The target is a rhodanese-related sulfurtransferase from Ferrimonas.

Target sequence: MKTRVFLMLASVVLPTMVNATEAPRTPSKAELLAQLEAKYATKPEKISLREAHGIWQQGDALFFDVNTPELWEDGRVPGAVFFNVADWQALLPEDKEQLMVFYCANRMCLASDYAAEAVWEMGYTNIKLMPDGIYNWRRDGYPYENDEKLASKQNQ

Starting binder sequence: MSRERERMLVVMLRAFLRLMLQMEEFEEYRRKNGGGDDDDDIYFYYSQNMQFLLNMFRQFLKQ

Here is the predicted structure of the unmutated complex.
Amino acid sequence: MKTRVFLMLASVVLPTMVNATEAPRTPSKAELLAQLEAKYATKPEKISLREAHGIWQQGDALFFDVNTPELWEDGRVPGAVFFNVADWQALLPEDKEQLMVFYCANRMCLASDYAAEAVWEMGYTNIKLMPDGIYNWRRDGYPYENDEKLASKQNQ
Amino acid sequence: MSRERERMLVVMLRAFLRLMLQMEEFEEYRRKNGGGDDDDDIYFYYSQNMQFLLNMFRQFLKQ
């Protein structure tokens, strides 16, 4: 009995001690992401739909739509520029202080985050994200444009 | 590698990691809830997020 109890206690203690003295392990994806975000932590400002609509009404911002072509064709912020192209850097203004608003579908869509971060790293300083995207823009009743609506207006 | 290219590579790496973590969350949610209708939403957002990331990669390779 005493010998078996000792062996059981040694088994429990040894795995615990091994874990405490192990060499640093490969970081998880989440840990690596956190390290990268901490080191390169500058991120474009996120704004509400109400703020984005106010900016849009002033008429001096570029709105960049980072959706797939299918979503773009179905509904976009009026006057927006389609950004999801191979030569996307050519769409950027010469003025690096130009106000730009990036958006895609909704908060599950990460493409506008990537676009805004890439443009930020190119030295642009006046960048906003609209994370609620075109789905919530339309749901809240803000003006939108699509190919069908444009075709109807041109035929009038 | 220039500092500008290094910064862009970091953006793309962060983007890949965020996408992979989002897909893992979707797969875990699906496992816990028995699958079903959410499969179309997962595929849609994967496609949405991947298309621009590929355009970033194409532009990076041109430079």
């Amino acid at each position: 009995m005493k010998t078996r109890v000792f062996l059981m206690l040694a088994s429990v203690v040894l795995p615990t001690m091994v874990n405490a003295t192990e060499a640093p392990r490969t970081p998880s994806k989440a840990e690596l992401l956190a390290q990268l975000e901490a080191k390169y932590a500058t991120k474009p400002e996120k704004i509400s739909l109400r703020e984005a609509h106010g900016i849009w009404q002033q008429g001096d911002a570029l709105f960049f739509d980072v959706n797939t072509p299918e979503l773009w064709e179905d509904g976009r912020v009026p006057g927006a520029v389609f950004f999801n192209v191979a030569d996307w850097q050519a769409l950027l203004p010469e003025d690096k202080e130009q106000l730009m608003v990036f958006y895609c579908a909704n908060r599950m869509c990460l493409a506008s985050d990537y676009a805004a971060e890439a443009v930020w790293e190119m030295g642009y300083t006046n960048i906003k994200l609209m994370p609620d995207g075109i789905y919530n823009w339309r749901r809240d009743g803000y003006p939108y444009e699509n190919d069908e609506k444009l075709a109807s207006k041109q035929n009038q | 590698m220039s500092r500008e290219r290094e910064r862009m590579l970091v953006v793309m790496l962060r983007a890949f990691l965020r996408l992979m973590l989002q897909m893992e969350e979707f797969e875990e949610y699906r496992r816990k809830n028995g699958g079903g209708d959410d499969d179309d939403d997962i595929y849609f957002y994967y496609s949405q997020n991947m298309q621009f990331l590929l355009n970033m990669f194409r532009q990076f390779l041109k430079q």

All structures here are computed, and every change in binding is a model's prediction rather than a measurement.

The first step is N55M, and its predicted consequence for complex formation is a gain. In the binder's second helix, N55 hydrogen-bonds to target N84, V85 and W88. M55 gives up those bonds and packs against V85, A86 and W88, suggesting that this patch suits a flexible, nonpolar side chain. The variant becomes the running best.

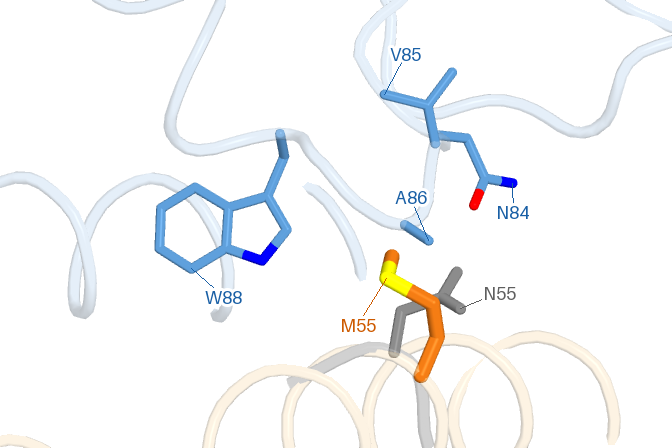
N55M beside target N84, V85, A86 and W88, with the old side chain gray, the new one orange and target residues blue. Only one of the repeated predictions is pictured each time, with dashes for its possible hydrogen bonds; the discussion ignores those that don't recur across predictions.

The next variant adds V10E, L21I, Y45F and Q59N, and is predicted to be the stronger binder. In the first helix, V10 only packs on target Y40, whereas E10 also hydrogen-bonds to it and forms a salt bridge with K39. I21 keeps the leucine's contacts with target K29 and L33. F45 loses a hydrogen bond to target N106 but retains its packing, while N59 gains bonds to target Q89 and the A86 backbone. No swap can be credited alone, and all four enter the running best.

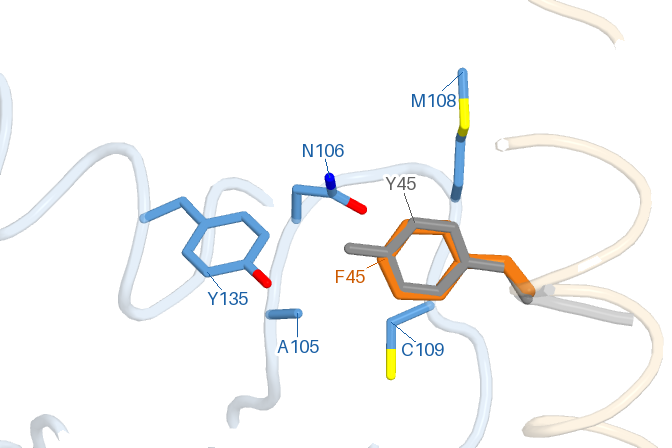
Y45F among target A105, N106, M108, C109 and Y135.

For F44W, the prediction is a setback. Binder F44 has no steady partner, and the larger tryptophan only grazes target L71. Some distant packing is lost, but the local contacts do not explain the result. F44 stays.

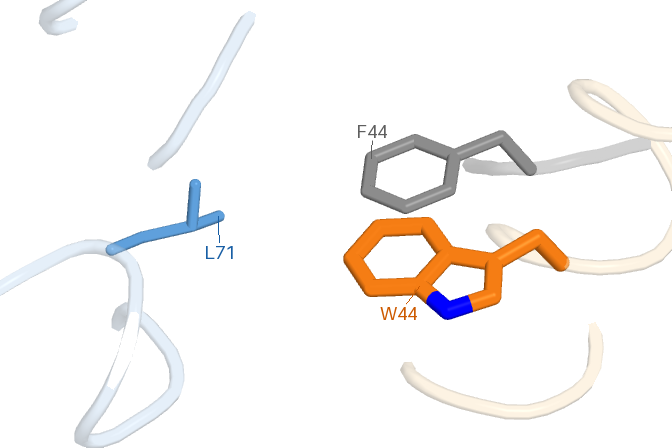
F44W near target L71.

With L13E, L17M, M50L and Q63M, modelled binding deteriorates sharply. Binder L13 loses its packing on target L9, V13 and L36, and M17 retains little of the leucine's hold on target F6, K29, L32 and L33. Positions 50 and 63 had little contact to lose. The pose shifts, plausibly because the first helix has lost nonpolar support, and the set is dropped.

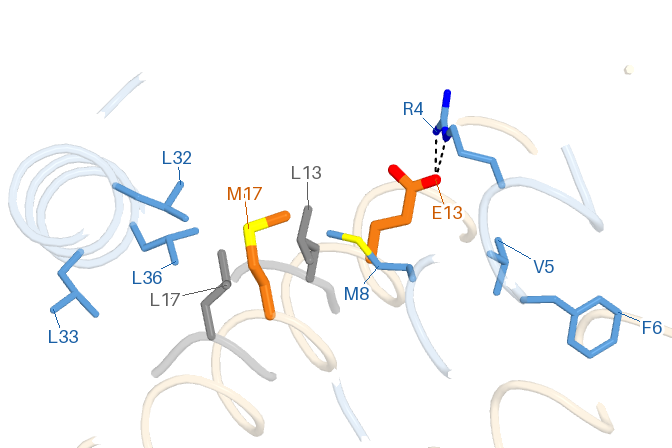
L17M and L13E near target F6, L32, L33 and L36.

I42R makes no appreciable difference to predicted complex formation. Binder I42 brushes target M108, and arginine packs against it more fully but finds no charged partner. The running best is unchanged.

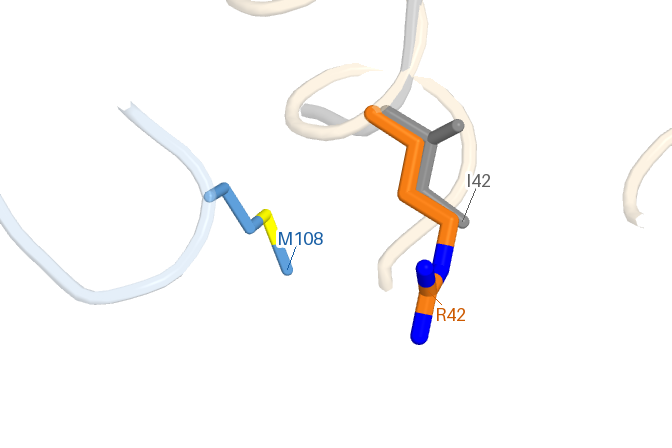
I42R beside target M108.

The R14I variant is expected to be the weaker binder. Binder R14 forms salt bridges with target E37 and E117 and a hydrogen bond to the Y40 backbone. Isoleucine packs on target L33, L36 and Y40 but can make none of these polar links. They appear to be worth more than the new packing, even with the target's positive K43 nearby, and R14 is retained.

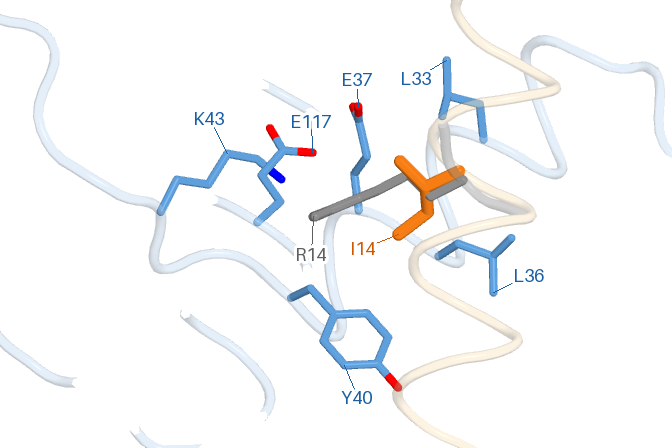
R14I among target L33, L36, E37, Y40, K43 and E117.

The step combining E10D, L13V, L53K and Q63G is a large predicted setback. The model finds no reliable pose, so the new contacts cannot be read. Shortening binder E10 and L13 may weaken their hold around target K39 and L36, while K53 puts a charge where leucine lay against target Y114. None is kept.

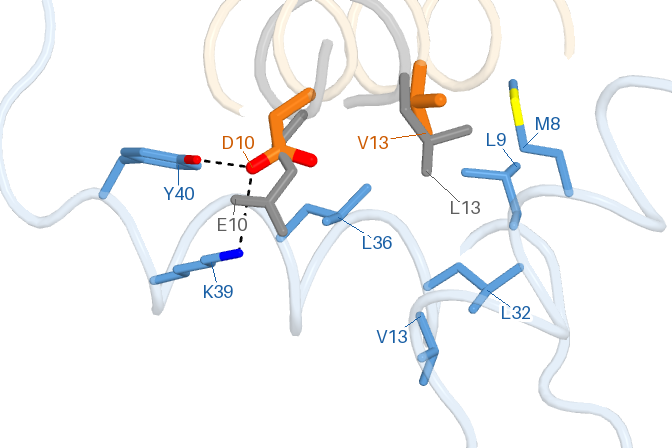
E10D and L13V near target L9, V13, L36, K39 and Y40.

Under L13D, A15F, M20E and N49A, computed binding deteriorates. D13 has no steady contact, and A49 cannot make the asparagine's hydrogen bonds to the target backbone at M108 and L110. F15 extends its packing from target Y114 to E117 and A118, and E20 trades target K2 and F6 for a salt bridge with K29. The pose shifts, the new contacts apparently fail to offset the losses, and the variant is set aside.

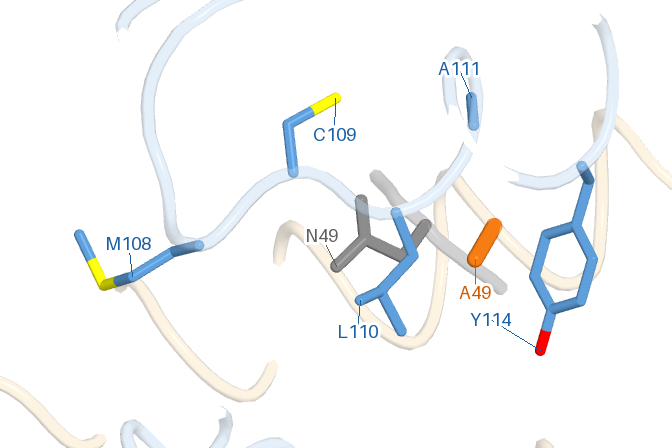
N49A beside target M108, C109, L110, A111 and Y114.

The predicted consequence of L13D, M20E, Q22L and F57K is a loss. E20 again pairs with target K29, and position 22 still just brushes target L110. D13 keeps only a trace of contact with target L36, and K57 loses the phenylalanine's packing on target M8 and L9. Placing charges against this nonpolar stretch is a likely cost, and the running best stands.

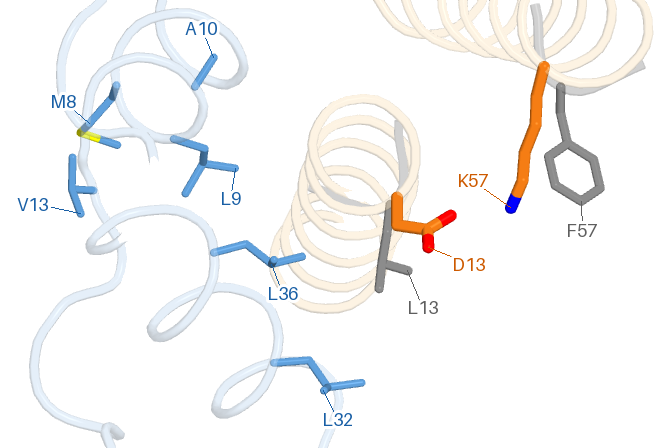
L13D and F57K near target M8, L9, V13 and L36.

A variant with V11A, L17R, Q22N and E24F is modelled as a much weaker binder. The small A11 hardly reaches target E117 and E121, R17 loses the leucine's whole contact patch, and F24 cannot form a salt bridge with target K29. N22, like glutamine, only skims target L110. The pose shifts, blame cannot be assigned to one swap, and all are discarded.

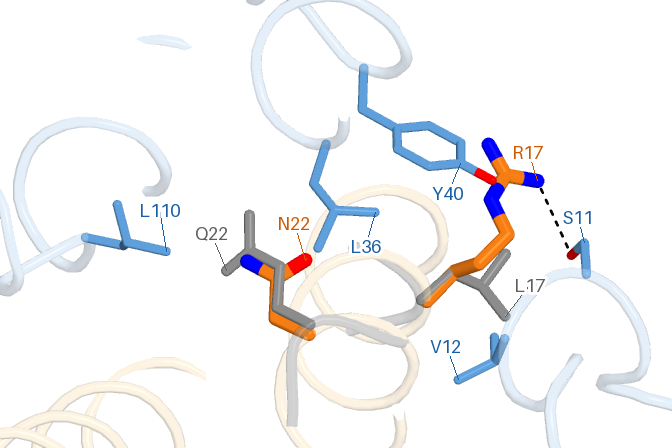
L17R and Q22N, shown with target S11, V12, L36, Y40 and L110.

Together, L17F, I21L, Q22G and F45I amount to a large predicted setback. F17 keeps only target L32, L21 keeps only L33, and G22 has no steady contact. I45 holds target M108 and C109 but loses A105 and N106. Shape seems to matter as well as nonpolar character, and the set is not carried forward.

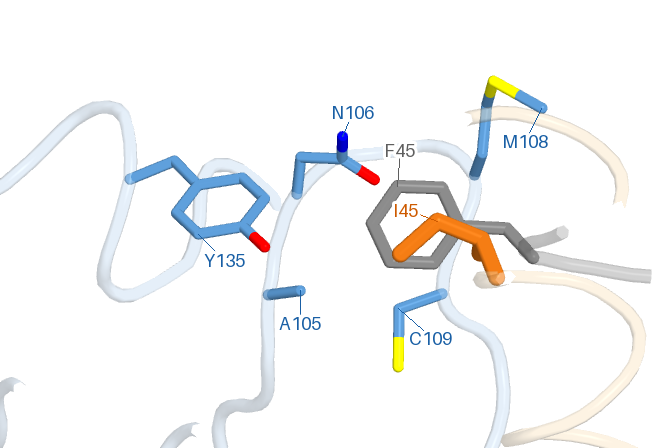
F45I among target A105, N106, M108, C109 and Y135.

With Q22L alone, predicted binding deteriorates sharply. Leucine packs on target M108 and L110, where glutamine only grazed L110. Farther along the helix, however, binder R7, M8 and E10 lose packing on target Y40, M122 and L36. The helix may be seated differently, though the contacts do not clearly explain so large a loss, and an earlier set containing this swap lost less. Q22 stays.

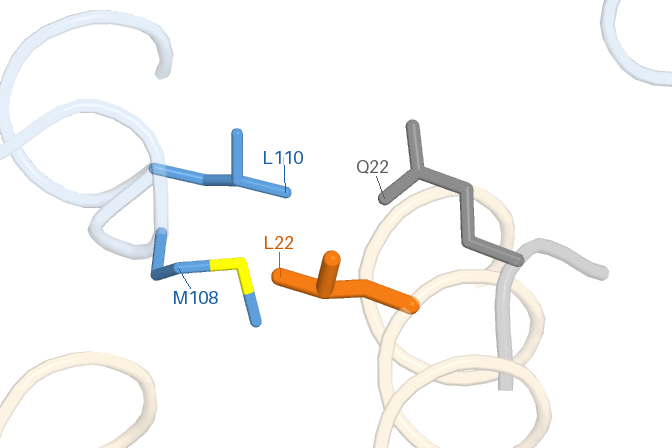
Q22L beside target M108 and L110.

For complex formation, L53G brings a large computed loss. Binder L53 packs against the ring of target Y114, and glycine has no side chain to do so. Glycine also tends to destabilize helices, so both effects may contribute. The leucine is kept.

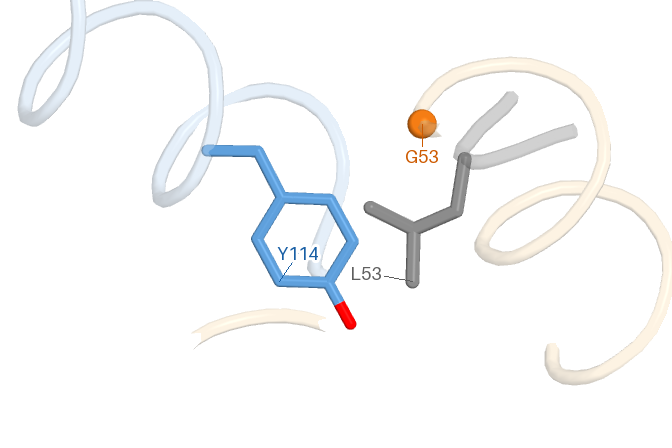
L53G beside target Y114.

The variant carrying A15V, F16I, R18Q and F45M is predicted to bind far more weakly. V15 still meets target Y114, but the pose shifts and position 16 moves from target V5 and L9 to A10 and V13. Q18 loses the arginine's salt bridges with target E37 and E117. M45, like I45, loses target A105 and N106, hinting that an aromatic ring spans this site better. The set is dropped.

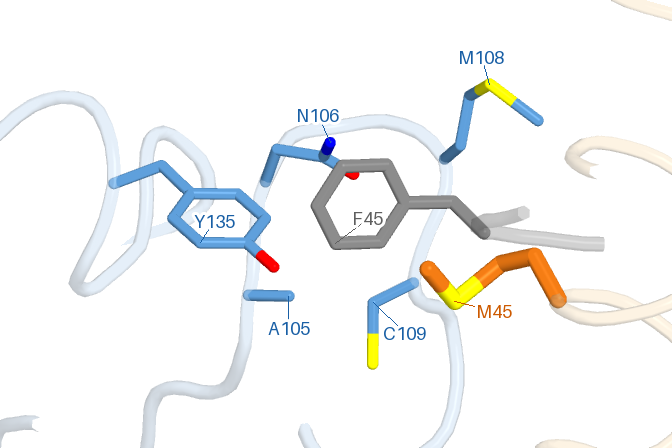
F45M among target A105, N106, M108, C109 and Y135.

N49Y is a large predicted setback. Tyrosine packs on target M108 and C109 and bonds to the C109 backbone, but it loses the asparagine's bonds to the M108 and L110 backbone. Alanine lost these too, suggesting that a compact polar side chain best fits this target loop. N49 remains.

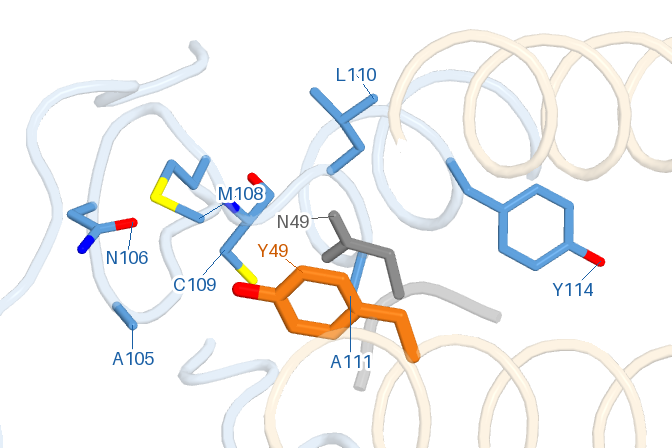
N49Y beside target N106, M108, C109, L110 and Y114.

With E24Q, modelled binding holds steady. The binder's salt bridge with target K29 fades to a glancing contact, so this charge pair appears to add little. The running best keeps E24.

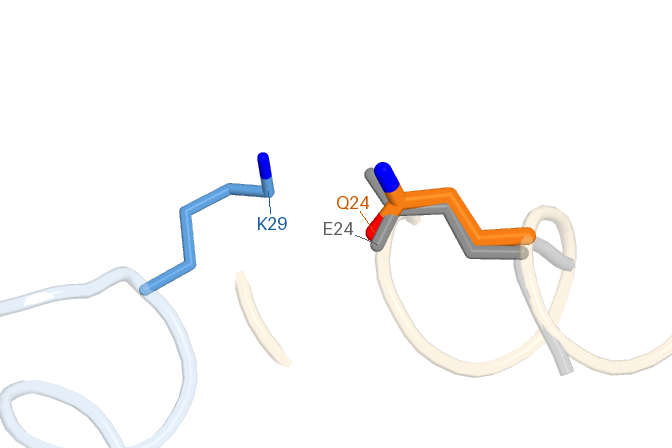
E24Q beside target K29.

The best design overall carries V10E, L21I, Y45F, N55M and Q59N. It is predicted to bind far better than the start, with a confidently modelled interface.

Final binder sequence: MSRERERMLEVMLRAFLRLMIQMEEFEEYRRKNGGGDDDDDIYFFYSQNMQFLLMMFRNFLKQ

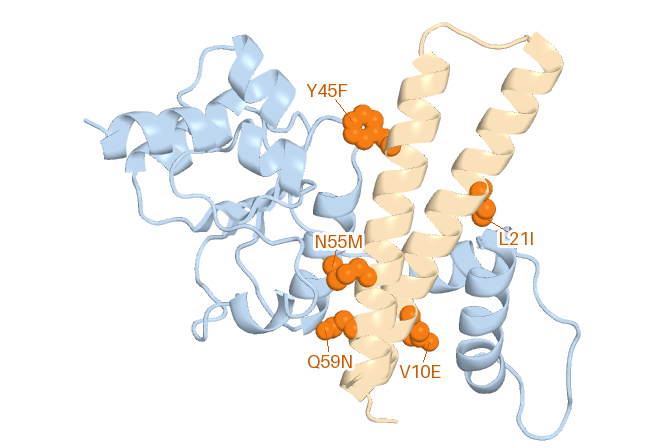
The final complex, with the target pale blue, the binder pale orange and side chains that differ from the start as orange spheres.

The predictions favor a binder that matches nonpolar patches and charged groups with separate, well-fitted side chains. Single swaps give the clearest guidance: methionine at 55 against target V85, A86 and W88; leucine at 53 against target Y114; arginine at 14 between target E37 and E117; and asparagine at 49 to bond with the target backbone at M108 and L110. Grouped swaps suggest, less firmly, leucines at 13 and 17 and phenylalanine at 57 for the target's nonpolar helical surfaces, E10 for target K39, R18 for the acidic pair, and an aromatic ring at 45. Binder F52 and M56 also pack around target Y114, but remain untested.

Positions 24 and 42 tolerate E24Q and I42R. The predictions disfavor charges on the nonpolar contacts, glycine at 53, tyrosine at 49, leucine at 22 and tryptophan at 44. At these last two positions, extra local contact comes with weaker predicted binding, so each swap is best judged across the whole interface.